Client: My minibinder covers a surface of helices and loops on a thioredoxin family protein from Faecalibacillus intestinalis.

The target sequence is: MNICKKSLNVIMMLFILFNICACKNENKISESYPKIYDYLDSITIDTFKNKIKNKDTFIVYVGRPTCSDCELLDDRLISNIEEDSSLKKILYMNITIIHENKSKWNDFKSTYNIKGTPAFISIKNGEIKSNYSWTKENGFDFEVFMEWIKKEKQDCLYES

The starting binder is: MKSKEYERYLKKVDKEVKLFLKDNPKGVDKEQLLNTIKEIIRSMGPPEEIGKEIYEELKKKYKL

Modelled complex:
Amino acid sequence: MNICKKSLNVIMMLFILFNICACKNENKISESYPKIYDYLDSITIDTFKNKIKNKDTFIVYVGRPTCSDCELLDDRLISNIEEDSSLKKILYMNITIIHENKSKWNDFKSTYNIKGTPAFISIKNGEIKSNYSWTKENGFDFEVFMEWIKKEKQDCLYES
Amino acid sequence: MKSKEYERYLKKVDKEVKLFLKDNPKGVDKEQLLNTIKEIIRSMGPPEEIGKEIYEELKKKYKL
């Protein structure tokens, strides 16, 4: 009886140690670093507005790390950046803070004529040229986006 | 010393700060720069302890 109890305690201690080790080995999976930051330069909304004021020409990716459609897009976008390095010139704008304020987010969507995230906006000489964004009706279609970006990058990623 | 995750976030936060400063060549006041650093960190969403460490490191780097 005491031997059985001691063996059970040792087995339970071993199970606890194994579970602790397994959990620690899996901690890498819980890291939430947004992978897109390894592939694109990122800007604040203040920088975005300053670039427009300064009559810059660029394309911005408007997104959020916690947006599921953005996560799906990012996987495909990263693969295409690796194949076509001109896409690295797209600027990422993480609008998490703006999105938390319903009024500010609605004003942003109205001003730049987008329906939600992910969204891409082309700017030429400080003017809104075009956009392609997620919509409730159609989601975000990567093939349509690729056609859009191929066209827009000629005007908006190769000009200084 | 510092984790790989910390270094990854620090590098990216600092690069975004540098882009902000590049578009403000006349300079910004210390309070504006401090607030910009906080917003960048919050937007990227690092674990709280990493965010605090990055904030203190960048305050030191930019003499804030």
């Amino acid at each position: 009886m005491n031997i059985c109890k001691k063996s059970l305690n040792v087995i339970m201690m071993l199970f606890i140690l194994f579970n602790i080790c397994a959990c620690k080995n899996e901690n890498k999976i819980s890291e939430s670093y947004p992978k897109i930051y390894d592939y694109l330069d990122s800007i604040t909304i203040d920088t975005f507005k300053n670039k427009i004021k300064n009559k810059d020409t660029f394309i911005v990716y408007v997104g959020r790390p916690t947006c599921s459609d953005c996560e799906l897009l990012d996987d495909r976008l990263i693969s295409n950046i690796e194949e076509d390095s001109s896409l690295k010139k797209i600027l990422y704008m993480n609008i998490t803070i703006i999105h938390e304020n319903k009024s500010k987010w609605n004003d942003f969507k109205s001003t730049y004529n987008i329906k939600g995230t992910p969204a891409f906006i082309s700017i030429k000489n400080g003017e809104i040229k075009s956009n392609y964004s997620w919509t409730k009706e159609n989601g975000f279609d990567f093939e349509v986006f690729m056609e859009w970006i191929k066209k827009e990058k000629q005007d908006c990623l190769y000009e200084s | 010393m510092k984790s790989k995750e910390y270094e990854r976030y620090l590098k990216k936060v600092d690069k975004e700060v540098k882009l902000f400063l590049k578009d403000n060549p006349k300079g910004v006041d210390k309070e504006q720069l401090l607030n910009t650093i906080k917003e960048i960190i919050r937007s990227m969403g690092p674990p709280e302890e990493i965010g605090k460490e990055i904030y203190e490191e960048l305050k030191k780097k930019y003499k804030l």

How do they meet?

Consultant: Binder helix 1 runs along the target's Y33, Y37, D38 and the loop from L40 to T44, reaching K51. Helix 2 meets Y37, T44, N94, I97 and E100. These structures and every change in binding are computed, with no measurement to confirm them. Each mutant is compared with the template, the best design so far. Substitutions are always in the binder.

Client: Should I expect E16Y to leave binding intact, or change it?

Consultant: Change it, much for the worse, by prediction. In helix 1, E16 lies against the target's S42, I43 and T44, hydrogen bonding to S42 and the T44 backbone. With tyrosine, no reliable binding mode emerges. A bulky ring probably cannot replace a carboxylate fitted to this loop.

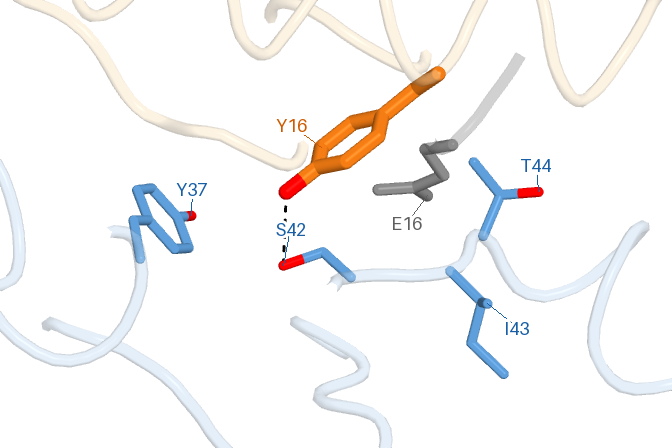
E16Y beside target Y37, S42, I43 and T44, with the old side chain gray, the new one orange and target residues blue. In every panel, a dashed line is a polar contact in that particular model; the text goes by what most predictions agree on, which may be fewer bonds.

Client: Might the N24T mutant be expected to bind more poorly?

Consultant: No; it should bind far better, and it becomes the template. Both side chains only graze the target's N50 from the loop after helix 1. Nearby, however, binder F20 gains contact with target D46, and binder D23 with target T47. Threonine may help seat the end of the helix.

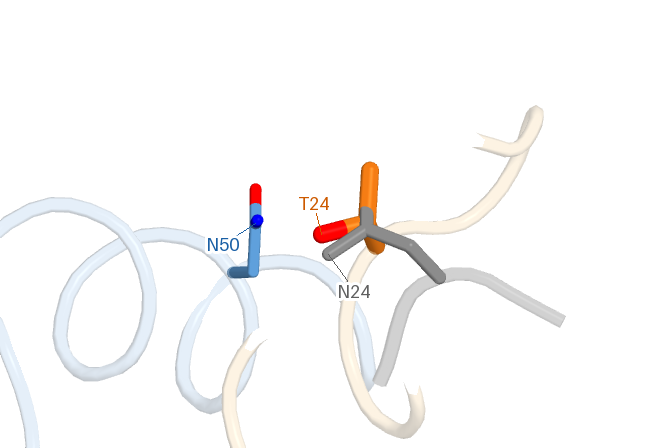
N24T beside target N50.

Client: Good or bad for binding: Y9F with E39Q?

Consultant: Very bad, in the prediction. Y9 in helix 1 rests on the target's Y33 and hydrogen bonds to the S32 backbone, while E39 in helix 2 touches target I97. The mutant has no dependable placement. It lacks both a hydroxyl and a negative charge, and either loss could be responsible.

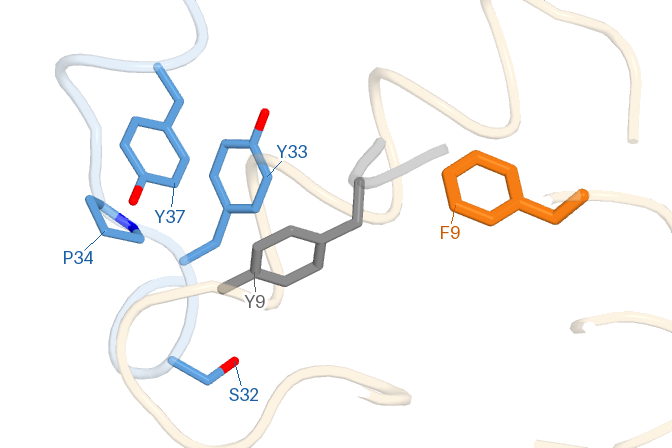
Y9F, with the mutant overlaid on the template's pose, near target S32, Y33, P34 and Y37.

Client: Should I expect L34K to preserve binding, or alter it?

Consultant: Preserve it; predicted binding is about the same, and the template stays. Neither side chain at this helix 2 position makes lasting contact with the target, which may be why a charge is tolerated.

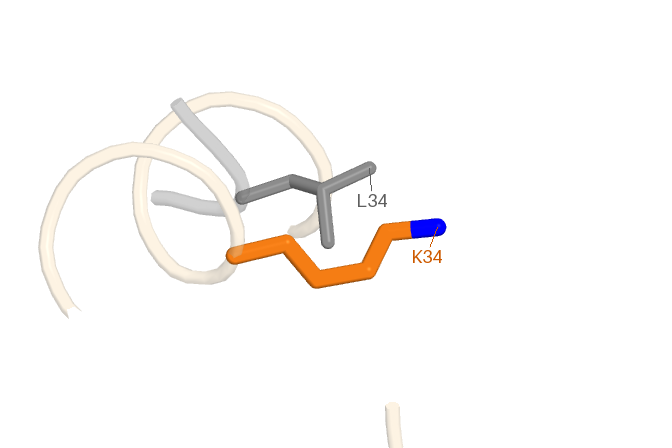
L34K, with no target residue near enough to draw.

Client: Might R8I with F20V be expected to weaken binding?

Consultant: Yes, far poorer binding is expected. In helix 1, R8 lies on the target's Y33 and forms a salt bridge with D38, and F20 rests on target D46. The mutant finds no convincing fit. Both replacements are shorter and β-branched, so they could cost reach or helix stability, but their effects cannot be separated.

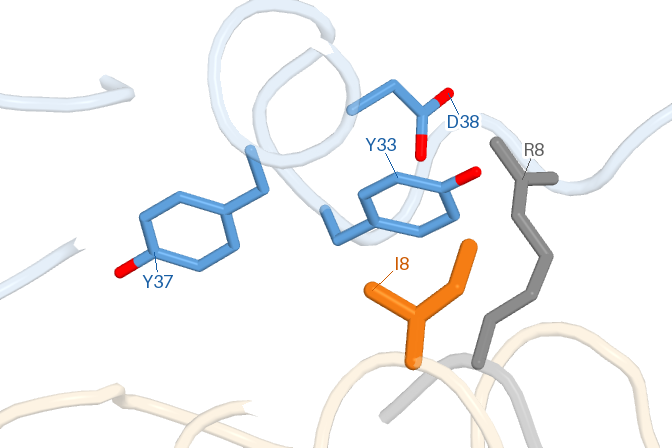
R8I near target Y33, Y37 and D38.

Client: Good or bad for binding: K26D?

Consultant: Neither, as modelled, so the template stands. This loop position has no persistent target contact as lysine or aspartate. Binder K15 stops packing against target D41, apparently at little cost.

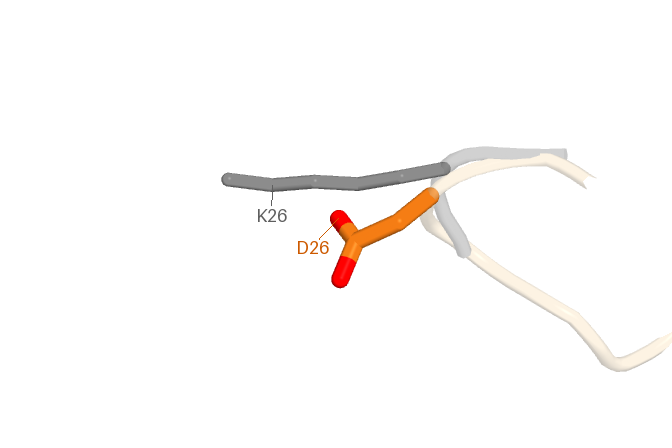
K26D, with no target residue within drawing range.

Client: Should I expect R8K with D23A to leave binding as it is?

Consultant: No, the prediction is much worse, with no trustworthy arrangement of the complex. R8 had contacted the target's Y33 and D38. D23, at the end of helix 1, had touched target T47, paired with K51 and made a backbone hydrogen bond to N54, though it sat near the like-charged D56. Both ends of the helix change, so this mutant cannot tell us which matters.

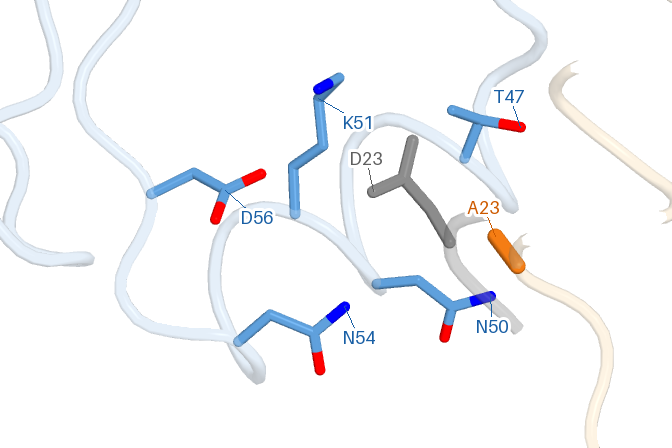
D23A, with the mutant superimposed on the template's pose, near target T47, N50, K51, N54 and D56.

Client: Might the mutant with R8M and P25D be expected to bind less well?

Consultant: Yes, it should bind far less well. M8 still lies on the target's Y33 but cannot form the D38 salt bridge. In the loop, P25 brushed target N50, while D25 has no stable contact. The binder shifts: its E16 leaves target I43 and the T44 backbone, bonds to the S42 backbone and approaches the negative D41. Losing either the arginine or the rigid proline could cause this.

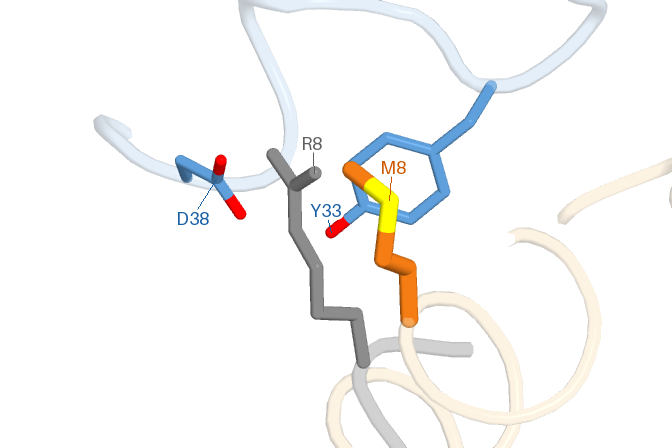
R8M near target Y33 and D38.

Client: Good or bad for binding: L19I with T24V?

Consultant: Predicted to be very bad. L19 in helix 1 sits against the target's I43, and T24 lightly meets N50. The mutant has no reliable position on the target. One substitution reshapes a hydrophobic contact and the other removes a hydroxyl; either might matter.

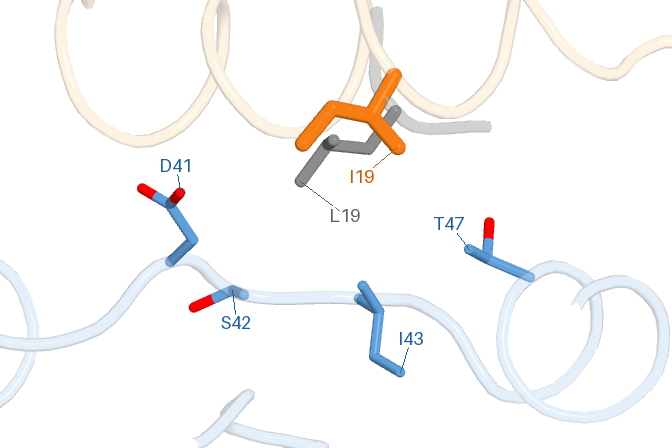
L19I, with the mutant laid over the template's pose, near target D41, S42, I43 and T47.

Client: Should I expect R8K alone to keep binding intact, or change it?

Consultant: Change it, with a large predicted loss. Lysine keeps both the contact with target Y33 and the D38 salt bridge, so the local contacts do not explain it. Farther along, binder K15, E16 and F20 lose packing on target D41, S42 and D46, respectively, although other contacts form. Arginine's longer, flat-ended side chain may hold the helix in a better position. This substitution could by itself account for the result with R8K and D23A.

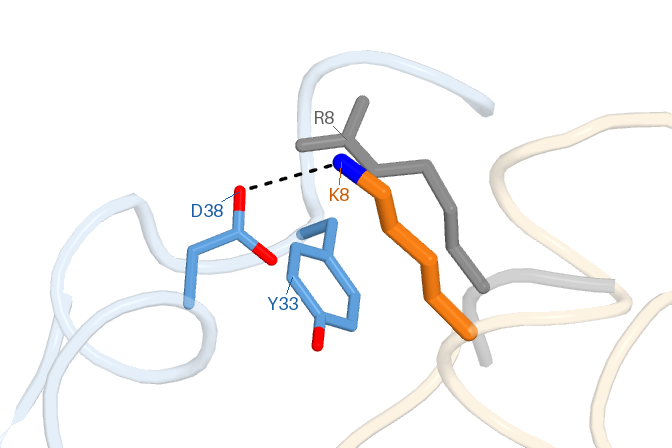
R8K beside target Y33 and D38.

Client: Might the K15R mutant be expected to bind more weakly?

Consultant: Yes, much weaker binding is expected. K15 in helix 1 both lies against the target's D41 and pairs with its charge; arginine keeps only the salt bridge. The binder moves, its F20 leaving target D46 and its D23 no longer resting on T47 and K51. The larger charged group seems to fit this spot less well.

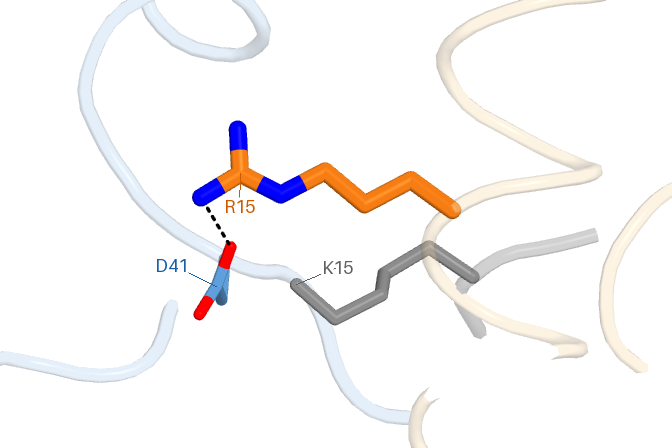
K15R beside target D41.

Client: Good or bad for binding: T24V alone?

Consultant: Very bad, as computed, and no credible binding mode remains. T24 only skims the target's N50, but valine has nearly the same shape, which points to the hydroxyl. Since polar asparagine also does worse than threonine, the loop may need both the branched shape and hydrogen bonding. L19I need not be to blame in the earlier pair.

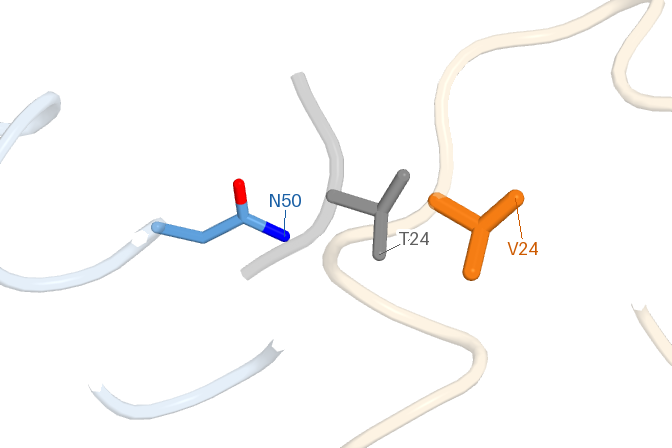
T24V, with the mutant placed on the template's pose, near target N50.

Client: Should I expect R8M with F20Q to maintain binding, or change it?

Consultant: Change it, greatly for the worse, with no well-defined complex predicted. The binder gives up the arginine that meets target Y33 and D38 and the aromatic ring that rests on D46. Every mutant lacking R8 fares badly, so F20's own importance remains uncertain.

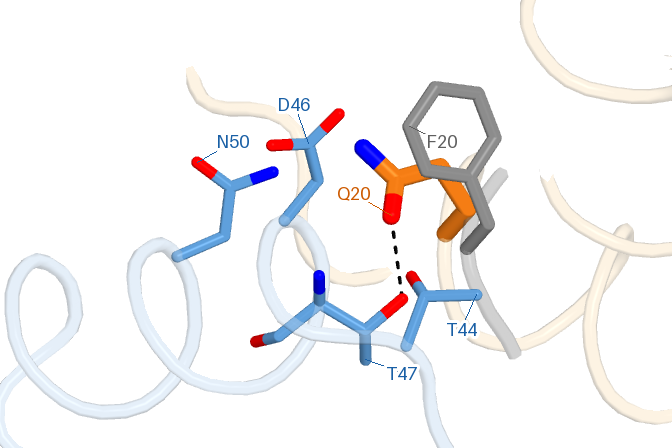
F20Q near target T44, D46, T47 and N50.

Client: Might E16D be expected to bind more poorly?

Consultant: Yes, it should be far poorer. E16 spans the target's S42, I43 and T44 and bonds to the T44 backbone. Aspartate, one carbon shorter, reaches only S42, touching it and bonding to its backbone. Binder K15 and F20 also lose packing on target D41 and D46. Taken with E16Y, this suggests that the loop needs a carboxylate at glutamate's length.

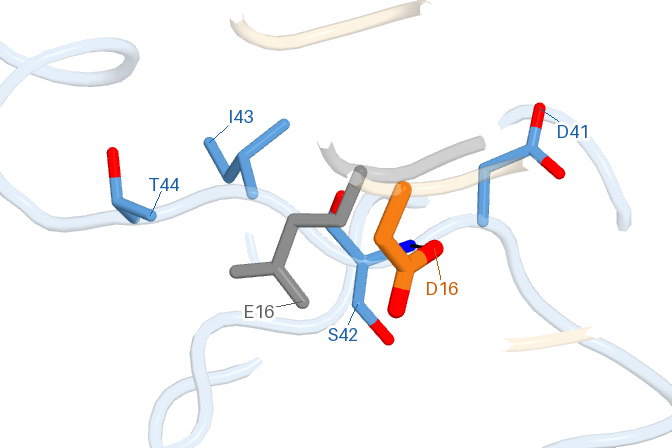
E16D near target D41, S42, I43 and T44.

Client: Good or bad for binding: E39L?

Consultant: Very bad, according to the prediction. E39 lies against the target's hydrophobic I97, yet leucine loses that contact and only grazes D46. The binder shifts, and its K15, F20 and D23 lose packing on target D41, D46 and T47. Glutamate may suit this spot by offering a carbon chain for contact and a charged tip for water.

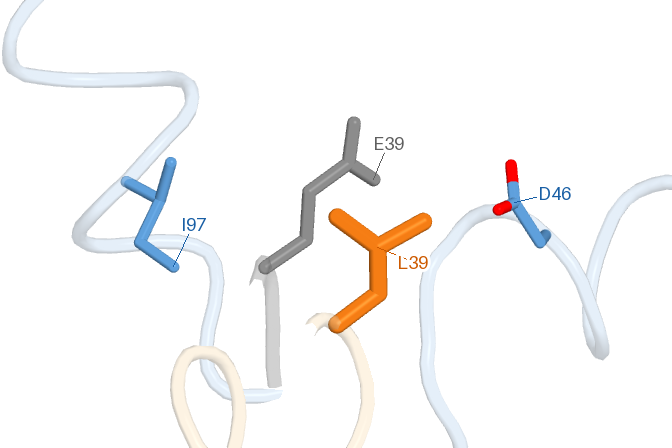
E39L near target D46 and I97.

Client: Should I expect D23A with K26D to leave binding intact, or change it?

Consultant: Change it, for the better, in the prediction, and this becomes the template. A23 keeps the backbone hydrogen bond to target N54. It gives up the T47 contact and K51 salt bridge, but also removes a negative charge near D56. D26 still has no lasting target contact, and binder L19 gains contact with target D41. Because K26D alone is about neutral, relief of repulsion by D23A is a plausible explanation, though the two may work together.

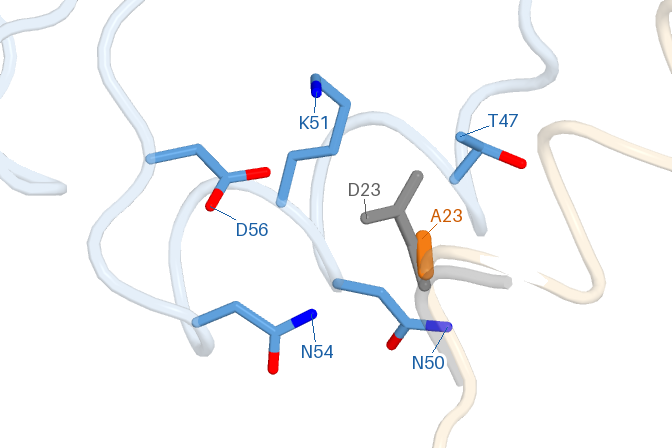
D23A near target T47, N50, K51, N54 and D56.

Client: Which design is best overall?

Consultant: That last template, carrying D23A, N24T and K26D. It is predicted to bind far better than the starting design, with a confidently modelled interface in which T24 hydrogen bonds to target N50.

Its sequence is: MKSKEYERYLKKVDKEVKLFLKATPDGVDKEQLLNTIKEIIRSMGPPEEIGKEIYEELKKKYKL

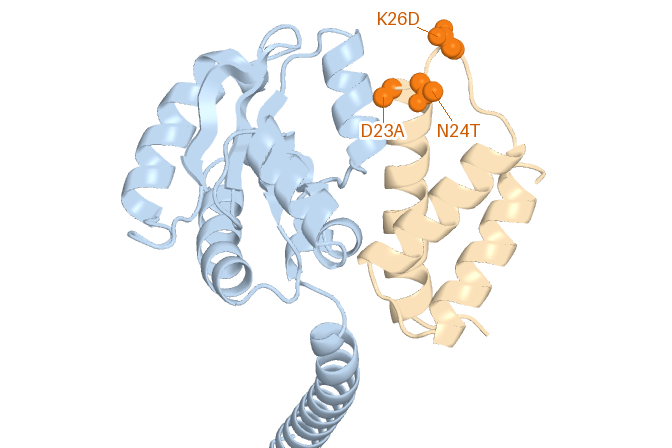
The whole final complex, with the target pale blue, the binder pale orange and side chains that differ from the start as orange spheres.

Client: What does this target want from a binder?

Consultant: The predictions favor a precise fit along binder helix 1: arginine at 8 for target Y33 and D38, lysine at 15 for D41, and glutamate at 16 for the loop from S42 to T44. Beyond the helix they favor threonine at 24 beside target N50, and in helix 2, glutamate at 39 against I97. Alanine at 23 looks preferable to an acid near target D56, at least alongside D26.

Binder Y9, L19 and F20 supply packing and seem worth keeping, though each is changed only in a pair. Binder K12, I40, R42, S43 and M44 also make contacts, but their requirements are untested. Positions 26 and 34, off the interface, tolerate the charge changes tried.

The predictions argue against a bulky ring at 16, hydrophobic replacements at 24 or 39, and assuming that similar side chains are interchangeable. R8K, K15R and E16D all preserve charge, yet each is expected to weaken binding greatly.